The target is a tyrosine specific protein phosphatases domain-containing protein from Geobacter hydrogenophilus.

Target sequence: MAGKDNFHIVTNGEAYRSAQMNGDELRRAIDSYRIKSIINLRGKEEGKWYTEETKISAENHVKHYDLALSADREPTREEMRSLMEIFRSAPRPVLIHCQAGADRSGLVAALWKVIVNKESKGEAGKQLSIMFGHLPVGPAAAMDRFFEGWQPELTKEAIPNA

Starting nanobody, numbered sequentially along the chain: QVQLVESGGGLVQPGGSLRLSCAASRSLSDFLSVGWYRQAPGKERESVASHDFLGSTKYADSVKGRFTISRDNAKNTVYLQMNSLKPEDTAVYYCTTADLLTGEQSWGQGTQVTVSS

A model of the two together, with the target as the first chain:
């Protein structure tokens, strides 16, 4: 209902998140927020939404990245490598989206906040909340399991005993 | 499992230079961060330099302007160039990495750096 495109600021001027938008919604978001790249977590496919999204991206000189993630399992090492390379190279501001904008977009937004913005896991984890339509139950709880177990920073406390 | 092997340590006079190397058993693209820590006798281990996946570097205040971290992805090797060495830099230097998927840190066995006249 309200927010049916589930559009939200991840980091103002730098990163945004949404559900799959139609062509008009996408054009407005690109123009209003000066979007320079799109991270499509649904992956490449032959449907009308994908054709429209890639056409609109090309027309507006928006870099377009496809990284198919599952909402029902933790990301693989290869998926994480691809995501990190996208984080490194994607022109800002970025728009991160999946189907509903809740589960996969929530995980990727949380990772963005930790890796790119250097925010705490506690603050970043709010991206995986009911406020964005994410419920940590059933298969989608994989997003929560991955993020909880993920330890991104070097510390002296992890020093092994020789 | 990641194996990290440091080399390049040794005895050097104050004002001298050394370059430490850390060879990793896996591609550096498997790590969110790589870094160098050091531990002097009787002191706690401390961060010296780090290099994250995005290319951002951090340095301890005591080494800024004198030490430079770098990497060679083709050789899976991390470097620490140490210039203008001081006796206070005497320590065992450890290479460390944080795994991309789990964040788990791996450590090398360390290499001794001794700065003395």
């Amino acid at each position: 209902m309200a927010g049916k495109d589930n559009f939200h600021i991840v980091t103002n001027g730098e990163a945004y998140r949404s559900a799959q938008m139609n062509g008009d919604e996408l054009r407005r978001a690109i123009d209003s927020y000066r979007i320079k790249s799109i991270i499509n977590l649904r992956g490449k496919e032959e449907g009308k939404w994908y054709t429209e999204e890639t056409k609109i991206s090309a027309e507006n000189h928006v870099k377009h990245y496809d990284l198919a993630l599952s909402a029902d399992r933790e990301p693989t090492r290869e998926e994480m490598r691809s995501l990190m390379e996208i984080f490194r190279s994607a022109p800002r501001p970025v728009l991160i989206h999946c189907q509903a904008g809740a589960d996969r977009s929530g995980l990727v937004a949380a990772l963005w906040k930790v890796i790119v913005n250097k925010e705490s896991k506690g603050e970043a984890g709010k991206q995986l909340s009911i406020m964005f339509g994410h419920l940590p139950v059933g298969p989608a709880a994989a997003m929560d399991r991955f993020f909880e177990g993920w330890q991104p920073e070097l510390t002296k406390e992890a020093i092994p005993n020789a | 499992q990641v194996q990290l092997v440091e080399s390049g340590g040794g005895l050097v006079q104050p004002g001298g230079s050394l370059r430490l190397s850390c060879a990793a058993s896996r591609s550096l693209s498997d790590f969110l961060s790589v870094g160098w820590y050091r531990q002097a006798p009787g002191k706690e281990r401390e961060s010296v330099a780090s290099h994250d996946f995005l290319g951002s570097t951090k340095y301890a205040d005591s080494v800024k302007g004198r030490f430079t971290i770098s990497r060679d992805n083709a050789k899976n090797t991390v470097y620490l160039q140490m210039n203008s060495l001081k006796p206070e830099d005497t320590a065992v230097y450890y290479c460390t990495t944080a795994d991309l998927l789990t964040g788990e840190q791996s450590w090398g066995q360390g290499t001794q750096v001794t700065v003395s006249s």

Every structure and binding outcome here is a computational prediction, and none comes from an experiment.

The first trial mutates leucine 100 to tryptophan in the binder's CDR3. The leucine lies against Met80, Arg81 and Met84 on a target helix, while its backbone forms a hydrogen bond with the target's Trp150. The modelled interaction gets weaker, so the starting design remains the running best. Tryptophan keeps the hydrogen bond and reaches Arg77, but gives up Met84. Its broad, rigid ring probably fits between the methionines less well than a compact aliphatic side chain.

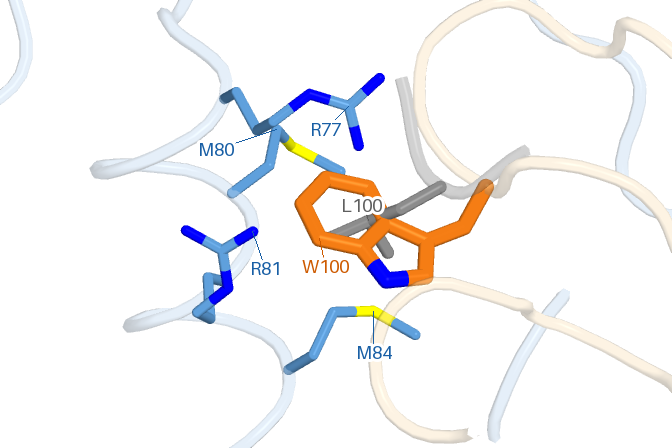
Leucine 100 to tryptophan beside Arg77, Met80, Arg81 and Met84, with the old side chain in gray, the new one in orange and the target's residues in blue. The close-ups each come from a single predicted structure, whose polar contacts are dashed; the discussion ignores those that don't recur across predictions.

Trial 2 changes threonine 102 to asparagine, also in CDR3, where the threonine only grazes the target's Gly149, Trp150 and Gln151. Predicted affinity is essentially unchanged, and the mutation is not kept. Asparagine skims the same residues just as lightly. Exchanging small polar side chains at the edge of an interface likely matters little when neither finds a firm partner.

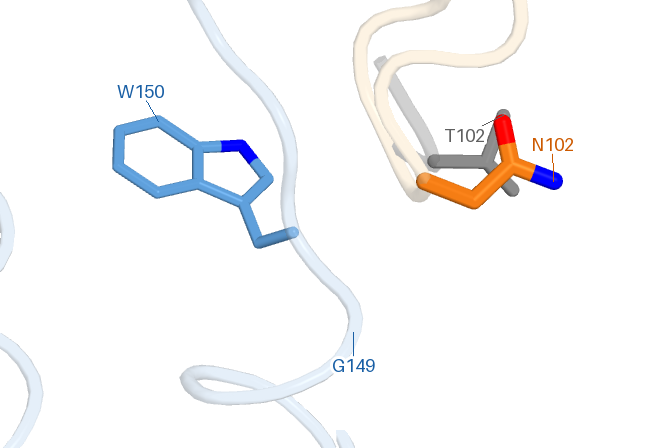
Threonine 102 to asparagine, with the target's Gly149 and Trp150.

In trial 3, the mutation is threonine 96 to valine, at a CDR3 position resting against the target's Leu154. It is predicted to weaken binding, and threonine stays. Valine still meets Leu154, but the binder's Ser33 no longer does. Valine has nearly the shape of threonine, with a methyl in place of the hydroxyl, so the hydroxyl may help arrange the binder residues around this leucine.

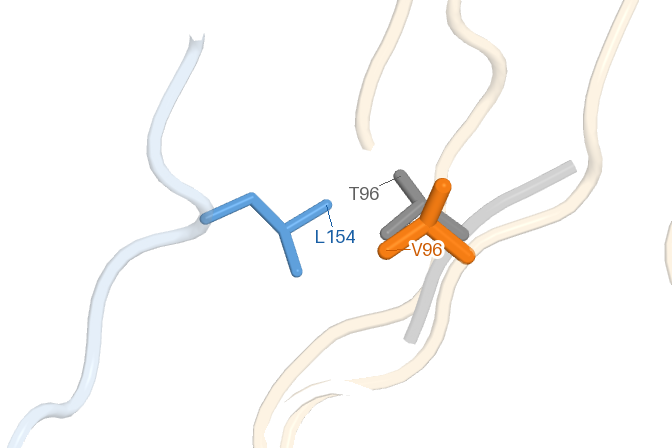
Threonine 96 to valine, with the target's Leu154.

Trial 4 takes glycine 103 to tyrosine. This CDR3 glycine has only a faint contact with the target's Gln151. Predicted affinity decreases, and the running best stands. The tyrosine lies against Trp150 and Gln151, but elsewhere the binder's Leu101 loses the target's Met80, and its Gln105 loses its packing against Thr155. Making room for so large a ring seems to displace other parts of CDR3.

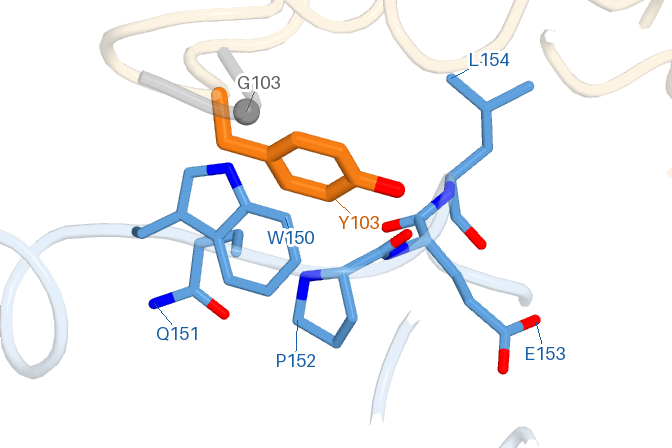
Glycine 103 to tyrosine, with the target's stretch from Trp150 to Leu154.

Trial 5 turns to CDR1 with glycine 35 to valine, where the glycine is just within reach of the target's Leu154. The modelled interaction gets weaker, and the valine is discarded. It does contact Leu154, and the binder's Phe53 gains the target's Ile115. However, the binder's Ser33 loses Leu154, and its Tyr37 loses Thr155 and Lys156. The space above the glycine may be what allows this target loop to settle against the nanobody.

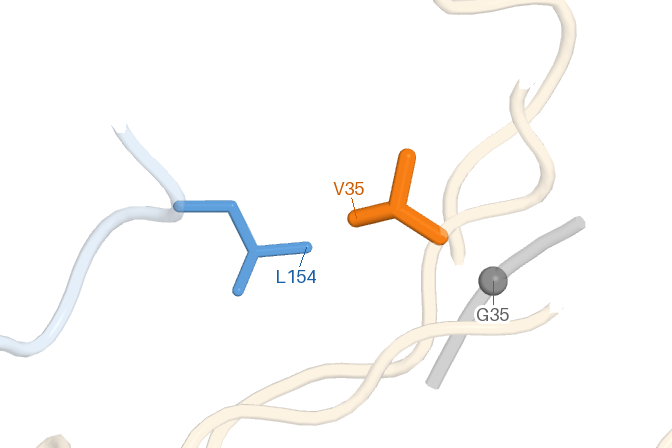
Glycine 35 to valine, with the target's Leu154.

Trial 6 mutates aspartate 52 to tyrosine in CDR2, where the aspartate forms a salt bridge with the target's Lys118. Predicted affinity decreases sharply, so aspartate is retained. The tyrosine finds no lasting partner on the target, and the binder's Tyr37 also slips away from Thr155. Losing the charge pair is the likely main cost, although the ring's bulk may add to it.

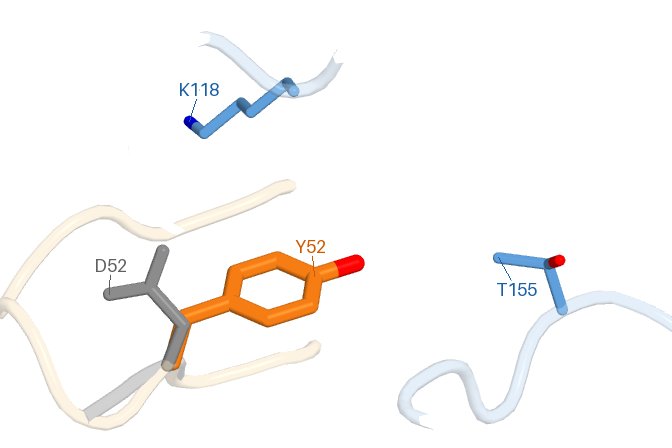
Aspartate 52 to tyrosine, with the target's Lys118 and Thr155.

Nearby in CDR2, trial 7 changes leucine 54 to phenylalanine. The leucine nestles against the target's Arg88, Ile115 and Val116, a largely hydrophobic patch on its helices. This mutation is predicted to weaken binding and is dropped. Phenylalanine keeps those neighbours and adds Met84 and Phe87, so the contacts alone do not explain the result. The ring may be a strained fit, since touching more of a target need not mean matching its shape better.

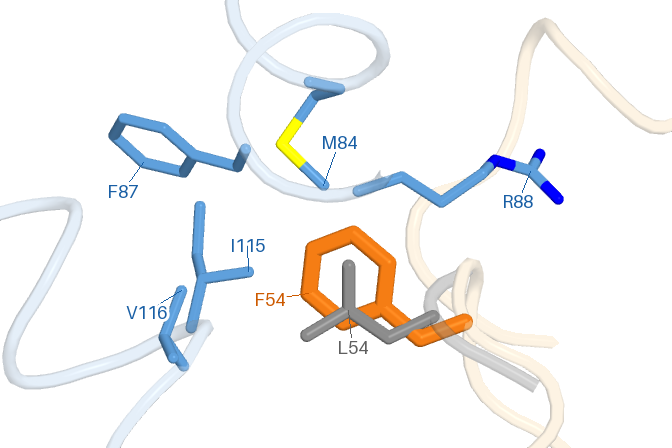
Leucine 54 to phenylalanine, with the target's Met84, Phe87, Arg88, Ile115 and Val116.

Trial 8 returns to CDR3 with leucine 100 to proline, replacing the side chain that lies along the target's Met80, Arg81 and Met84. The modelled interaction gets weaker, and leucine remains. Proline preserves the backbone hydrogen bond to Trp150 and still meets Met84, but falls short of Met80 and Arg81. The binder's Phe53 picks up Ile115, apparently without making up the difference. Proline is probably too short to cover this surface, and it also restricts the loop's backbone.

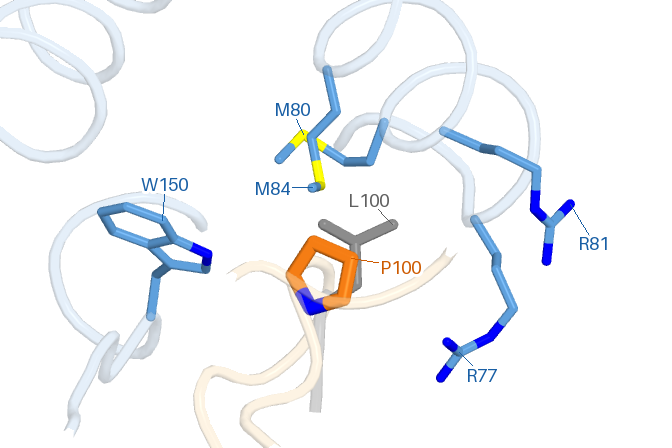
Leucine 100 to proline, with the target's Arg77, Met80, Arg81, Met84 and Trp150.

In trial 9, the change is threonine 97 to isoleucine, at a CDR3 position that merely brushes the target's Leu154. Predicted affinity holds about level, and the running best is unaltered. Isoleucine comes no closer to a real contact with Leu154. Added hydrophobicity presumably brings little unless the side chain can be buried against the target.

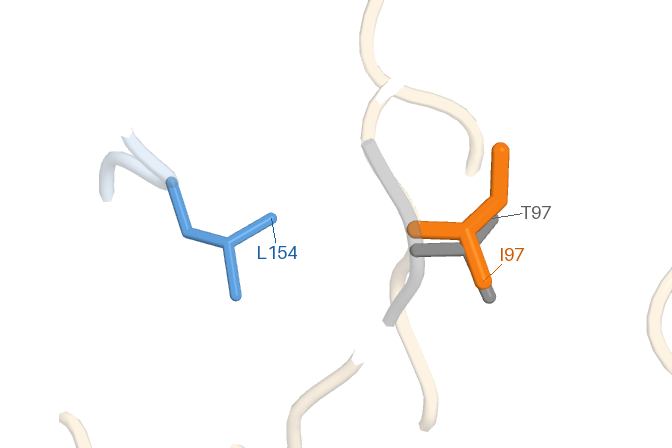
Threonine 97 to isoleucine, with the target's Leu154.

Trial 10 mutates aspartate 30 to glutamine in CDR1. The aspartate makes salt bridges with the target's Arg77 and Arg81. The modelled interaction gets much weaker, so the mutation is set aside. Glutamine retains only a glancing contact with Arg77. Its amide can form hydrogen bonds but cannot balance the arginines' positive charge, which suggests that polarity alone is not enough here.

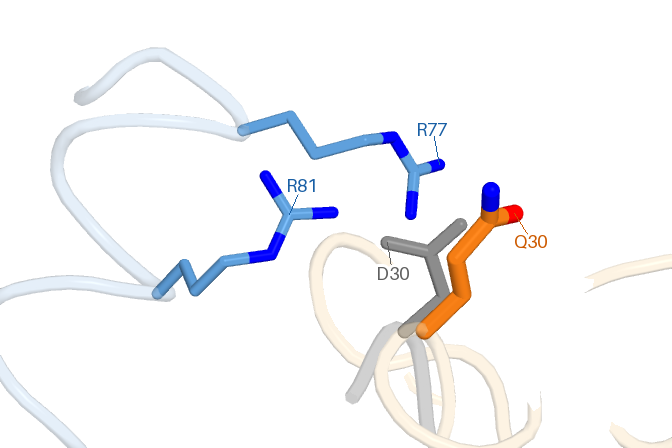
Aspartate 30 to glutamine, with the target's Arg77 and Arg81.

Trial 11 tests leucine 100 to isoleucine, again at the CDR3 site facing the target's Met80, Arg81 and Met84. No appreciable change in binding is predicted, and the running best keeps its leucine. Isoleucine holds all these contacts and the backbone hydrogen bond to Trp150, while the binder's Leu101 gains Thr76. Taken with tryptophan and proline, this points to a preference for a medium aliphatic side chain that spans both methionines, with the exact branching less important.

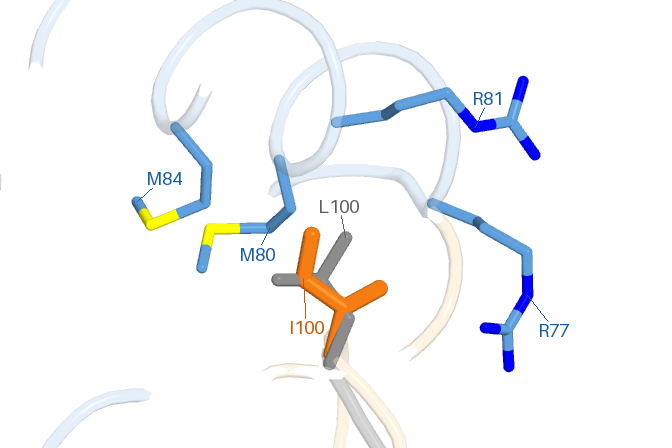
Leucine 100 to isoleucine, with the target's Arg77, Met80, Arg81 and Met84.

Trial 12 takes alanine 98 to leucine in CDR3, where the alanine makes only slight contact with the target's Leu154. Predicted affinity increases, and this design becomes the running best. Leucine extends along the target's Gln151, Pro152, Glu153 and Leu154, though the binder's Leu100 loses Met84. The longer side chain probably fills space that alanine leaves empty, burying nonpolar surface against the proline and its neighbours.

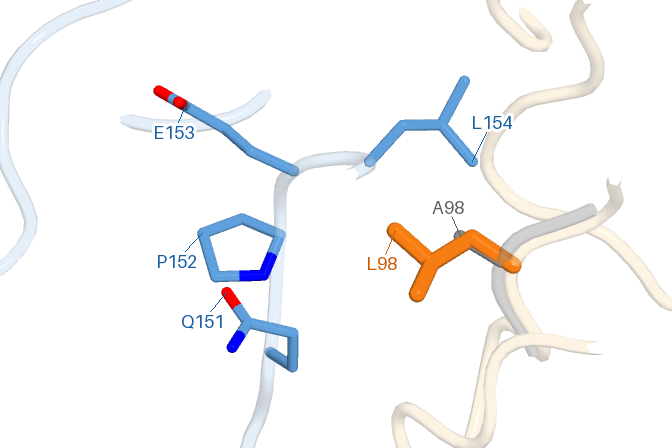
Alanine 98 to leucine, with the target's Gln151, Pro152, Glu153 and Leu154.

Working from the Leu98 design, trial 13 changes phenylalanine 53 to alanine in CDR2. In this design the ring leans on the target's Met84, Glu85 and Arg88. The mutation is predicted to strengthen binding and joins Leu98 in the running best. Alanine touches only Met84, but the binder's Leu100 regains Met84 and its Asp30 adds a backbone hydrogen bond to Arg77, while its Leu101 loses Met80. Removing the ring may let the neighbouring loops sit more comfortably against the target helix.

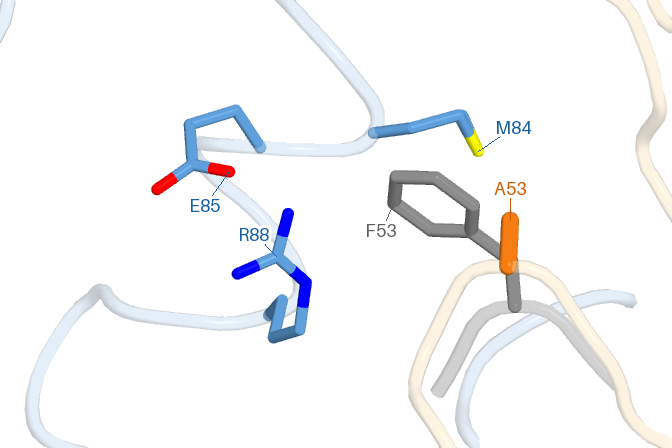
Phenylalanine 53 to alanine, with the target's Met84, Glu85 and Arg88.

Trial 14 mutates glycine 103 to threonine in the design carrying Leu98 and Ala53. The CDR3 glycine still only grazes the target's Gln151. The modelled interaction gets stronger, and the threonine is carried forward. It fits against Trp150 and Gln151 and forms a hydrogen bond with the Gln151 backbone. Elsewhere, the binder's Asp30 loses its backbone hydrogen bond to Arg77, Ala53 leaves Met84, and Leu98 leaves Gln151. Tyrosine touched the same target residues without such a bond, so a small side chain with a well-placed hydroxyl is the likely advantage, although tyrosine was tested in the starting design.

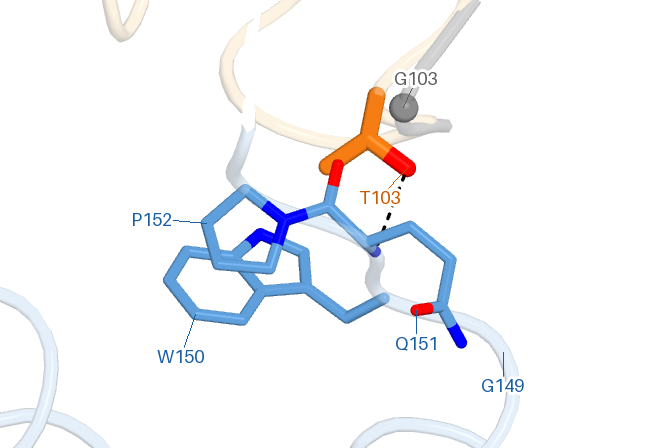
Glycine 103 to threonine, with the target's Gly149, Trp150, Gln151 and Pro152.

Trial 15 changes serine 33 to methionine in CDR1, where the serine sits against the target's Leu154. Predicted affinity stays much the same, and the mutation is not adopted. Methionine meets Leu154 without gaining another partner, so its extra length seems to be tolerated but unused.

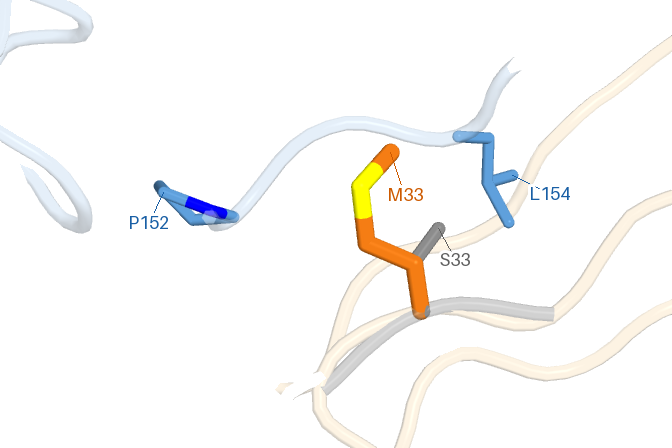
Serine 33 to methionine, with the target's Pro152 and Leu154.

The best design overall comes from trial 14 and combines alanine 98 to leucine, phenylalanine 53 to alanine and glycine 103 to threonine. Its interface is modelled with confidence, and its predicted binding is much stronger than that of the starting nanobody.

Final sequence: QVQLVESGGGLVQPGGSLRLSCAASRSLSDFLSVGWYRQAPGKERESVASHDALGSTKYADSVKGRFTISRDNAKNTVYLQMNSLKPEDTAVYYCTTLDLLTTEQSWGQGTQVTVSS

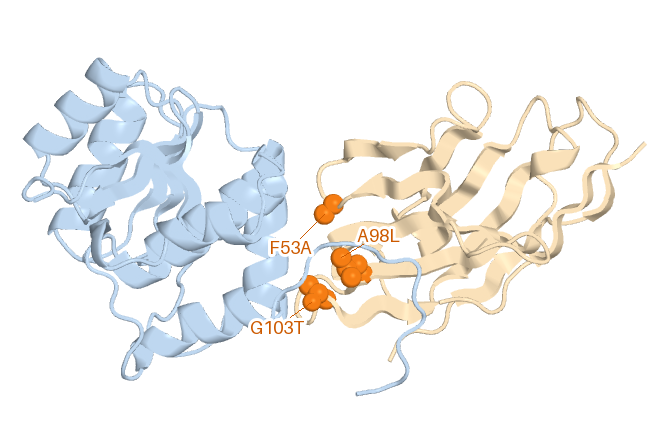
The whole final complex, with the target in pale blue, the binder in pale orange and the side chains that differ from the start as orange spheres.

For this target, the predictions favor acidic binder residues opposite its positive charges. The binder's Asp30 pairs with Arg77 and Arg81, and its Asp52 pairs with Lys118. Replacing either with an uncharged residue brings the largest predicted losses. The binder's Asp99 and Glu44 also form salt bridges, with Arg77 and Lys156 respectively, but their contributions are untested.

Against the target's helices, the predictions favor moderate size: leucine or isoleucine at binder position 100, leucine at 54 and a small alanine at 53. Aromatic rings fare worse at all of these positions, as does proline at 100.

Along the target loop from Trp150 to Lys156, they favor leucine at binder position 98 to cover Pro152 and Glu153, and threonine at 103 to hydrogen bond with the Gln151 backbone. The substitutions tried at 33, 97 and 102 make little difference. Near the target's Leu154, the predictions favor keeping the binder's Gly35 and Thr96, and throughout the interface they argue against bulk that gains a local contact by displacing its neighbours.